The surface this binder covers is mostly helical, a band of leucines, valines and aromatic rings with a few charged side chains among them and a short loop to one side. It belongs to a type II CAAX prenyl endopeptidase of the Rce1 family, from Paracoccaceae.

Target sequence: MGWYLARGLGTVLLVPLVEELFFRDYLEGKLRLGQGRAWAVAAALVSASAFAALHDRWAEALVAGLVFSWVCRRRGRIGDAVLAHAVANAVVYGVAVTTGNLQII

The starting minibinder has 69 residues and presents two helices and a tail.

Starting sequence: GPKDDKEEKKARRLIRQKLSILVAKIGKKYYENKAKKAAKKSPAKYILYKTYAIFFELAIIHPILFPPQ

Predicted structure:
Amino acid sequence: MGWYLARGLGTVLLVPLVEELFFRDYLEGKLRLGQGRAWAVAAALVSASAFAALHDRWAEALVAGLVFSWVCRRRGRIGDAVLAHAVANAVVYGVAVTTGNLQII
Amino acid sequence: GPKDDKEEKKARRLIRQKLSILVAKIGKKYYENKAKKAAKKSPAKYILYKTYAIFFELAIIHPILFPPQ
Repeated sequence: MGWYLARGLGTVLLVPLVEELFFRDYLEGKLRLGQGRAWAVAAALVSASAFAALHDRWAEALVAGLVFSWVCRRRGRIGDAVLAHAVANAVVYGVAVTTGNLQII
Repeated sequence: GPKDDKEEKKARRLIRQKLSILVAKIGKKYYENKAKKAAKKSPAKYILYKTYAIFFELAIIHPILFPPQ
């Protein structure tokens, strides 16, 4: 119980925050070499690909990374992306724990 | 065979863990530098960026304490 709670708090709270800070604030910021939509899309694609590389389910992670980038850029608020990411992780973690399929986390 | 698949999957997870720790170290350094730049200008931004750097430090430790299964 304690291990799953501690891991769950990290997975749902800590990890989404640091991952969005890294991929949306740091990495997309470094990759945005110019202004306009083309540069934003290119930065998002490279950032989401790098995000996907850190996940076993890379295809799902790629789609999620693009969504989190869009959510961030829609209003210019990284908190929106952190929340979306935290919710997604909470759903996956909750499904894994309640079904016993811990491979998805 | 199935045993080789399990060993390969474990190896990929360990590589991803090492990459995640590297990402966290880069993030920590990035926000420590931002905190240094904010130190004389904005106490609120200094505290915010130091807090972010601390969260990245915890993200270095988290995979060590809770390794992938």

All structures and binding effects here are computed, so treat them as informed guesses that have not been measured. Each design is compared with the parent sequence, meaning the best one so far, and its mutations carry forward only if it does better.

The first design changes Y to T at position 30 and F to I at position 55. Under these mutations, predicted affinity moves sharply downward. In helix 1, binder T30 still meets target Y26. In helix 2, I55 keeps target L17 but trades L14 for L21, and binder K34 loses its salt bridge to target D25. Both new side chains are smaller and beta-branched, which helices tolerate poorly, but the blame cannot be divided.

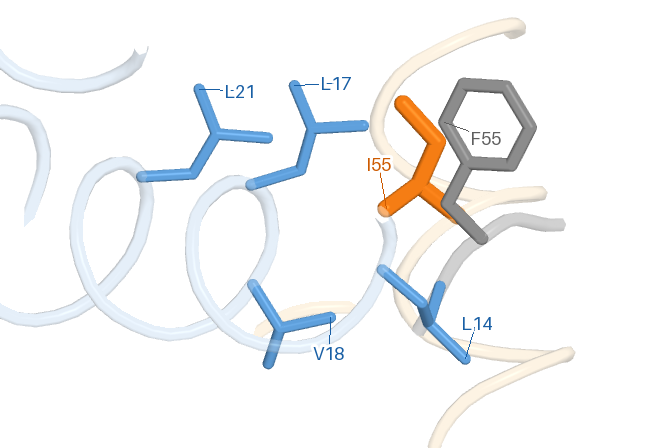
F to I at position 55 near target L14, L17, V18 and L21, with the old side chain gray, the new one orange and the target blue. These views use one predicted model apiece and draw its polar contacts as dashes; the text goes by what most predictions agree on, which may be fewer bonds.

Predicted affinity after R to M at position 16 and L to I at position 19: essentially unchanged. Both sit in helix 1 and keep touching target L54. Methionine also retains target H55 but cannot form the arginine's salt bridge to target D56, which binder R12 takes over.

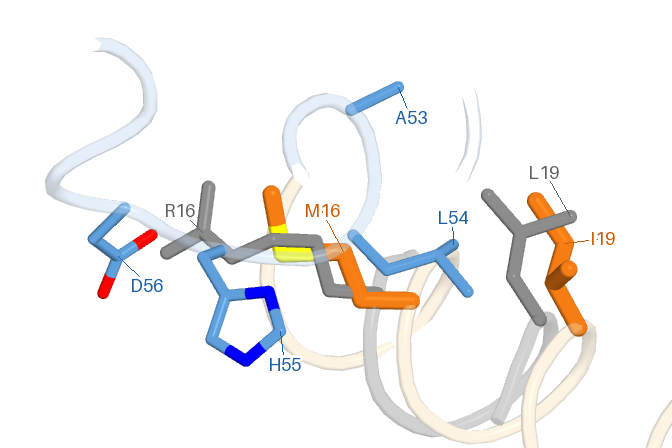
R to M at position 16 and L to I at position 19, with target A53 through D56.

If R to M at position 16 is introduced alone, binding is expected to stay about the same. The methionine again lies against target L54 and H55, and this time binder R13 pairs with D56. Neighboring arginines seem able to cover for R16.

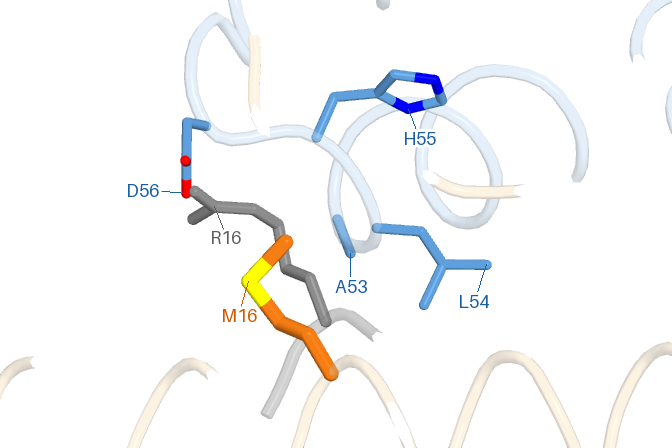
R to M at position 16, with target A53 through D56.

F to E at position 56 seems, in the prediction, to hurt binding badly. The parent's ring projects from helix 2 onto target V18, L21 and F22. The mutant cannot be placed reliably on the target, so its contacts are unknown, but burying a carboxylate among these nonpolar groups would probably be costly.

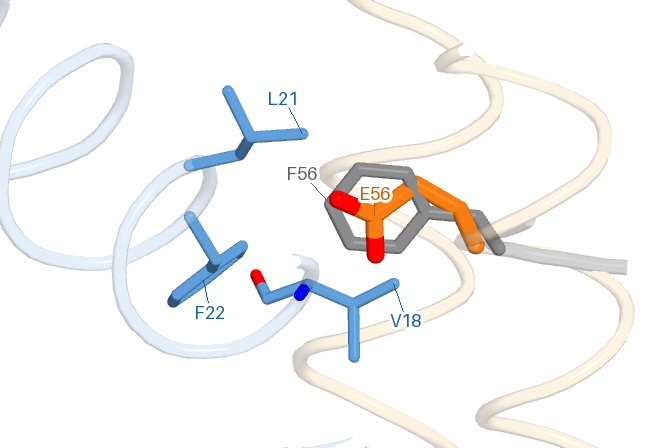
F to E at position 56, overlaid on the parent's pose, with target V18, L21 and F22.

Under F to I at position 56, predicted affinity moves downward. Isoleucine holds on to target V18 and L21 but no longer reaches F22. Being hydrophobic is apparently not enough here, and the ring's size or aromatic face seems to matter too.

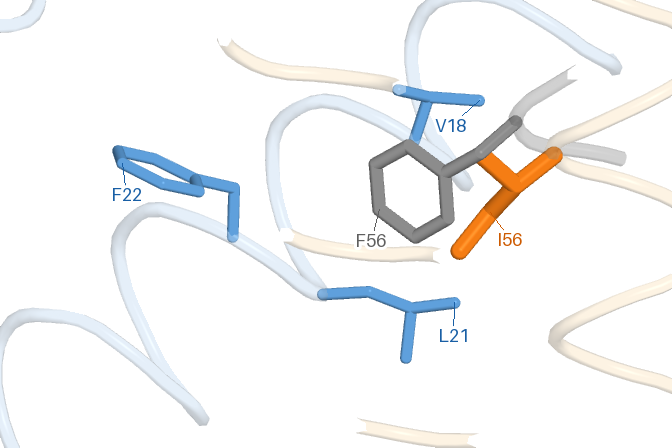
F to I at position 56, with target V18, L21 and F22.

Modelled affinity after Y to L at position 52 and F to A at position 56: reduced. Binder L52, also in helix 2, preserves the contact with target L21, whereas A56 only grazes V18. New contacts from binder A59 and H62 do not make up the difference. Losing the ring at 56 fits the earlier results, though position 52 may contribute.

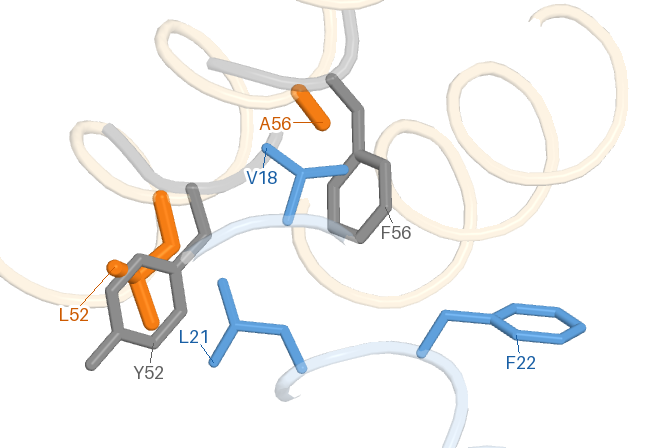
F to A at position 56 and Y to L at position 52, with target V18, L21 and F22.

If K to E at position 9 and I to M at position 26 are introduced, predicted binding stays about level. Binder K9 only brushes target D56, and the glutamate has no lasting partner. Further along helix 1, binder M26 keeps target F22 and lets go of target Y26, with no evident net cost.

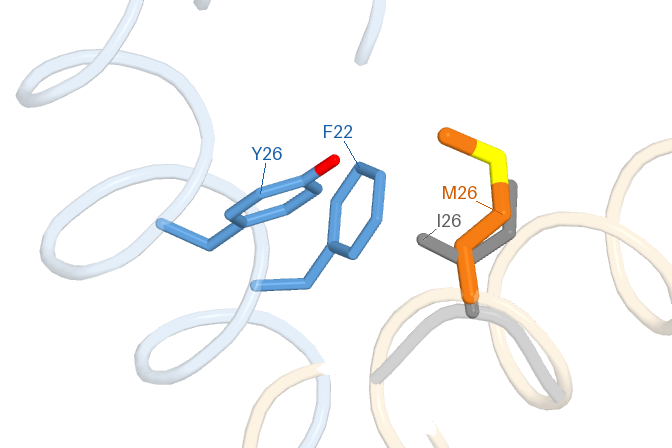
I to M at position 26, with target F22 and Y26.

G to L at position 27 looks very damaging to predicted binding. This helix 1 glycine lies just within reach of target F22, and with leucine no dependable complex emerges. A likely reading is that the missing side chain leaves room for close approach, either to the target or between the binder's own helices.

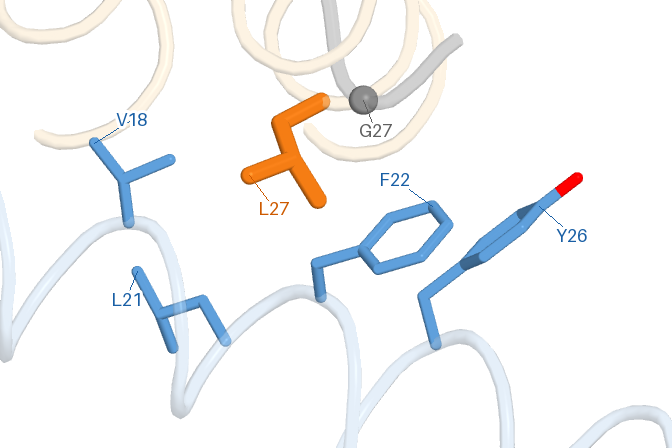
G to L at position 27, with target V18, L21, F22 and Y26.

Under Y to N at position 31 and Q to A at position 69, computed affinity falls. Binder Y31, in helix 1, rests its ring on target L21 and hydrogen bonds to D25, while the terminal Q69 touches target W3. Neither shorter replacement keeps a stable contact, so either loss could be responsible.

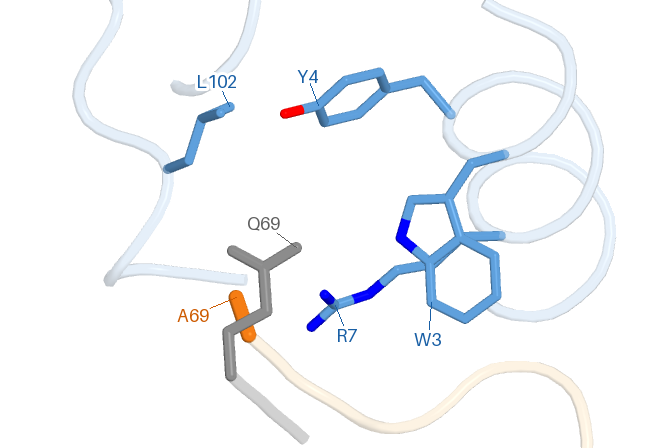
Q to A at position 69, with target W3, Y4, R7 and L102.

Predicted affinity after R to D at position 12: about the same. Neither residue makes a persistent target contact from this spot in helix 1, which may be why even a charge reversal is tolerated.

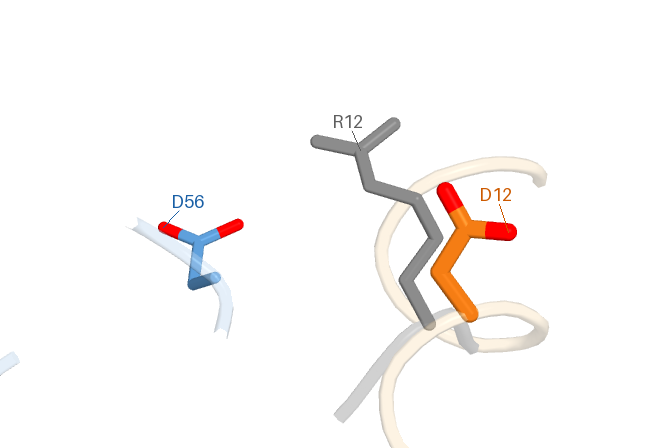
R to D at position 12, with target D56.

If L to K at position 19 and F to L at position 55 are introduced, binding is expected to hold steady. Binder K19 still touches target L54, plausibly through its hydrocarbon stem. Binder L55 keeps both target L14 and L17, unlike the earlier isoleucine, so an aromatic ring seems optional here.

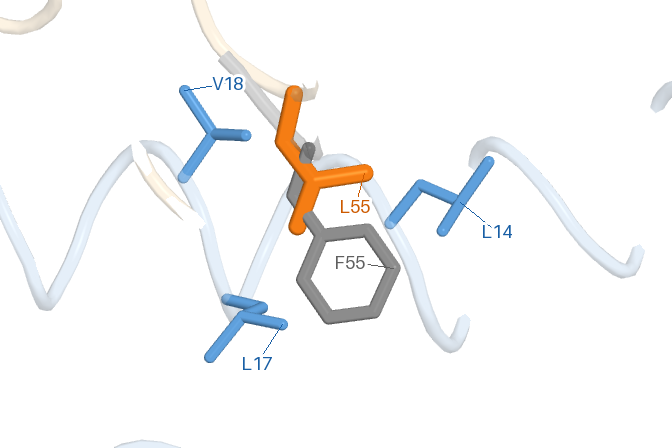
F to L at position 55, with target L14, L17 and V18.

R to K at position 12 seems not to matter for predicted binding. The charge is conserved, and the lysine, like the arginine, has no regular partner on the target.

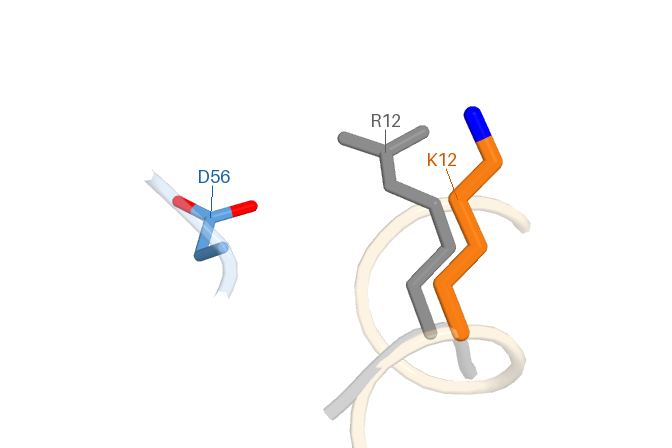
R to K at position 12, with target D56.

Under P to Q at position 68, modelled affinity hardly moves. In the tail, the proline skims target R7, whereas the glutamine skims D56, and binder R16 loses touch with target H55. Such glancing contacts suggest that this position contributes little.

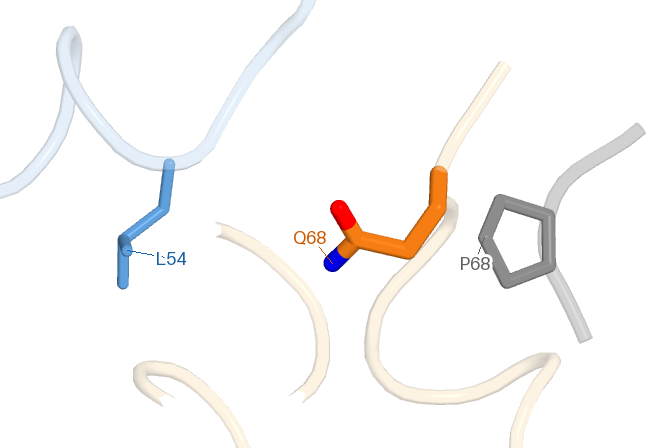
P to Q at position 68, with the parent binder overlaid on the new pose and target L54 drawn.

Computed affinity after R to L at position 16 and L to I at position 58: effectively unchanged. Binder L16 retains only target L54, and R12 again supplies the salt bridge to D56. In helix 2, I58 meets target L14 as the leucine did, while binder I64 and L65 gain contacts with target L14 and V15, respectively.

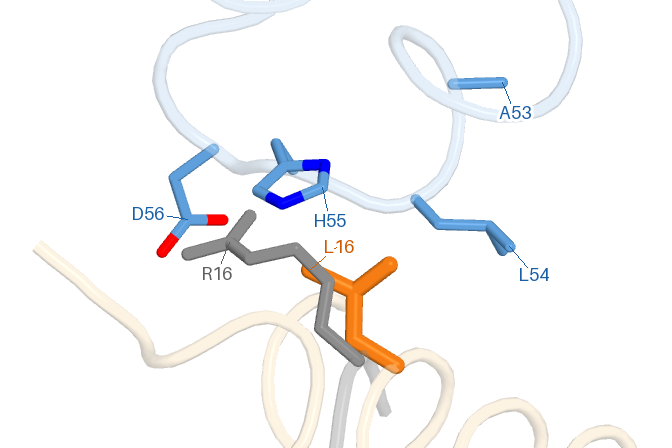
R to L at position 16, with target A53 through D56.

If Y to H at position 30 and L to I at position 65 are introduced, binding is predicted to improve. Binder H30 keeps a ring against target Y26, while position 65, ending helix 2, gives up a faint contact with target W3. Binder Y31 gains a hydrogen bond to the backbone of target L21, but so it does in several designs that fare no better. The contacts therefore do not explain the gain or assign it to either mutation. Both pass into the new parent sequence.

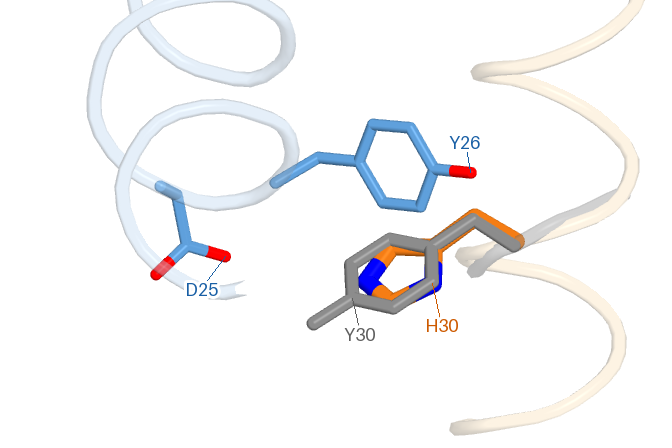
Y to H at position 30, with target D25 and Y26.

Y to L at position 52 with F to S at position 55 appears to hurt predicted binding severely. Binder L52 again keeps target L21, but S55 makes only faint contact with L14, L17 and V18, and binder Y31 loses its bond to the target backbone. A small polar serine probably leaves this greasy patch poorly covered, although the mutation at 52 is never tested alone.

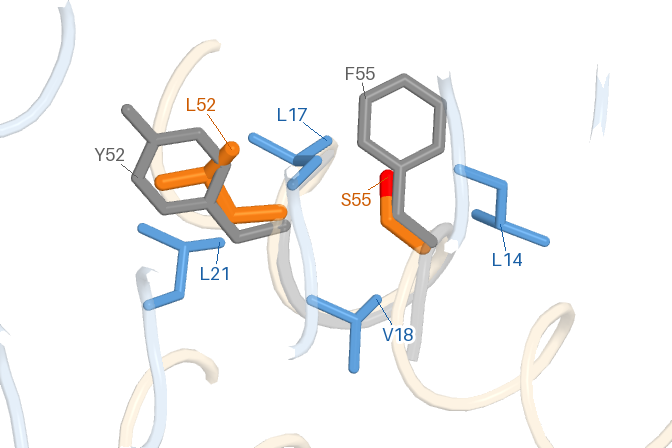
F to S at position 55 and Y to L at position 52, with target L14, L17, V18 and L21.

Under P to K at position 63, predicted affinity moves upward. The proline in helix 2 has no sustained target contact, whereas lysine forms a salt bridge with target E19. Binder A59 adds target L14 and Q69 reaches target Q103, while binder L19 leaves L54. The charge pair is a plausible cause, and removing a proline may also ease the helix. K63 joins the parent sequence.

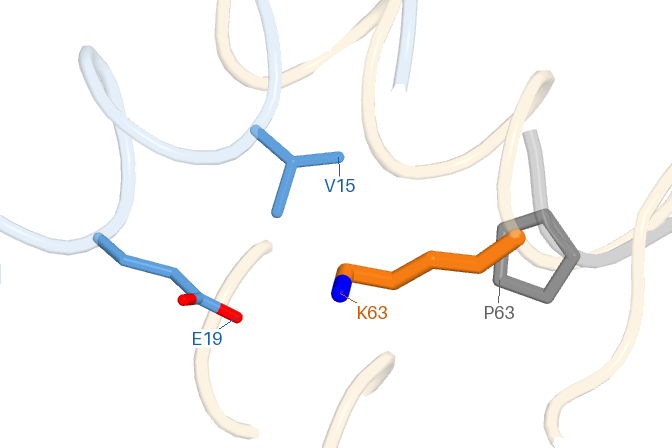
P to K at position 63, with target V15 and E19.

Predicted affinity after H to K at position 62: reduced. The histidine in helix 2 sits against target R7 and G10, while lysine keeps G10 and swaps R7 for V15. Binder L19 regains target L54, but in the tail F66 loses target R7 and Q69 loses Q103. A positive charge near that arginine may repel it and unsettle the tail.

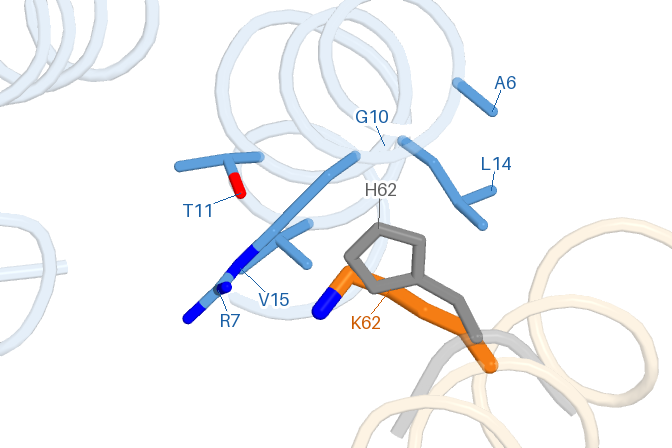
H to K at position 62, with target A6, R7, G10, T11, L14 and V15.

The best design overall thus carries Y to H at position 30, P to K at position 63 and L to I at position 65. It is predicted to bind far better than the start, with a confidently modelled interface.

Final sequence: GPKDDKEEKKARRLIRQKLSILVAKIGKKHYENKAKKAAKKSPAKYILYKTYAIFFELAIIHKIIFPPQ

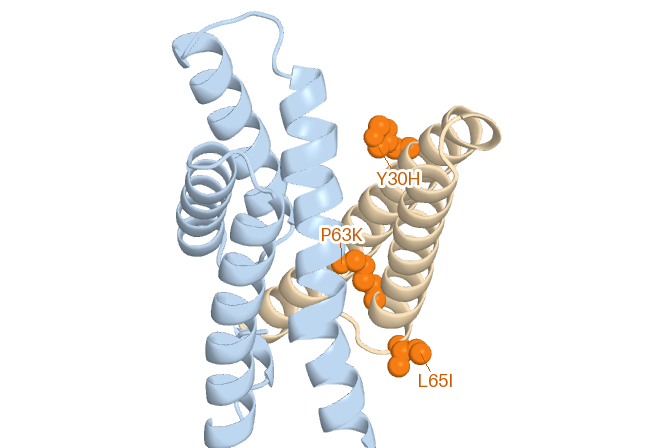
The final complex, with the target pale blue, the binder pale orange and the mutated side chains as orange spheres.

The predictions favor a binder that covers the target's hydrophobic band with well-fitted side chains. Position 56 prefers phenylalanine against target V18, L21 and F22, position 55 suits phenylalanine or leucine against target L14 and L17, and position 27 is best left as glycine. Around that core, they favor lysine at 63 for target E19 and histidine at 62 beside target R7. With less certainty, since these change only in pairs, they favor a ring at 30 against target Y26 and tyrosine at 31 for target L21 and D25. Binder positions 12, 16, 19 and 68 appear more forgiving. The changes to avoid are charge or smaller side chains at 56, bulk at 27, lysine at 62 and probably a small polar residue at 55.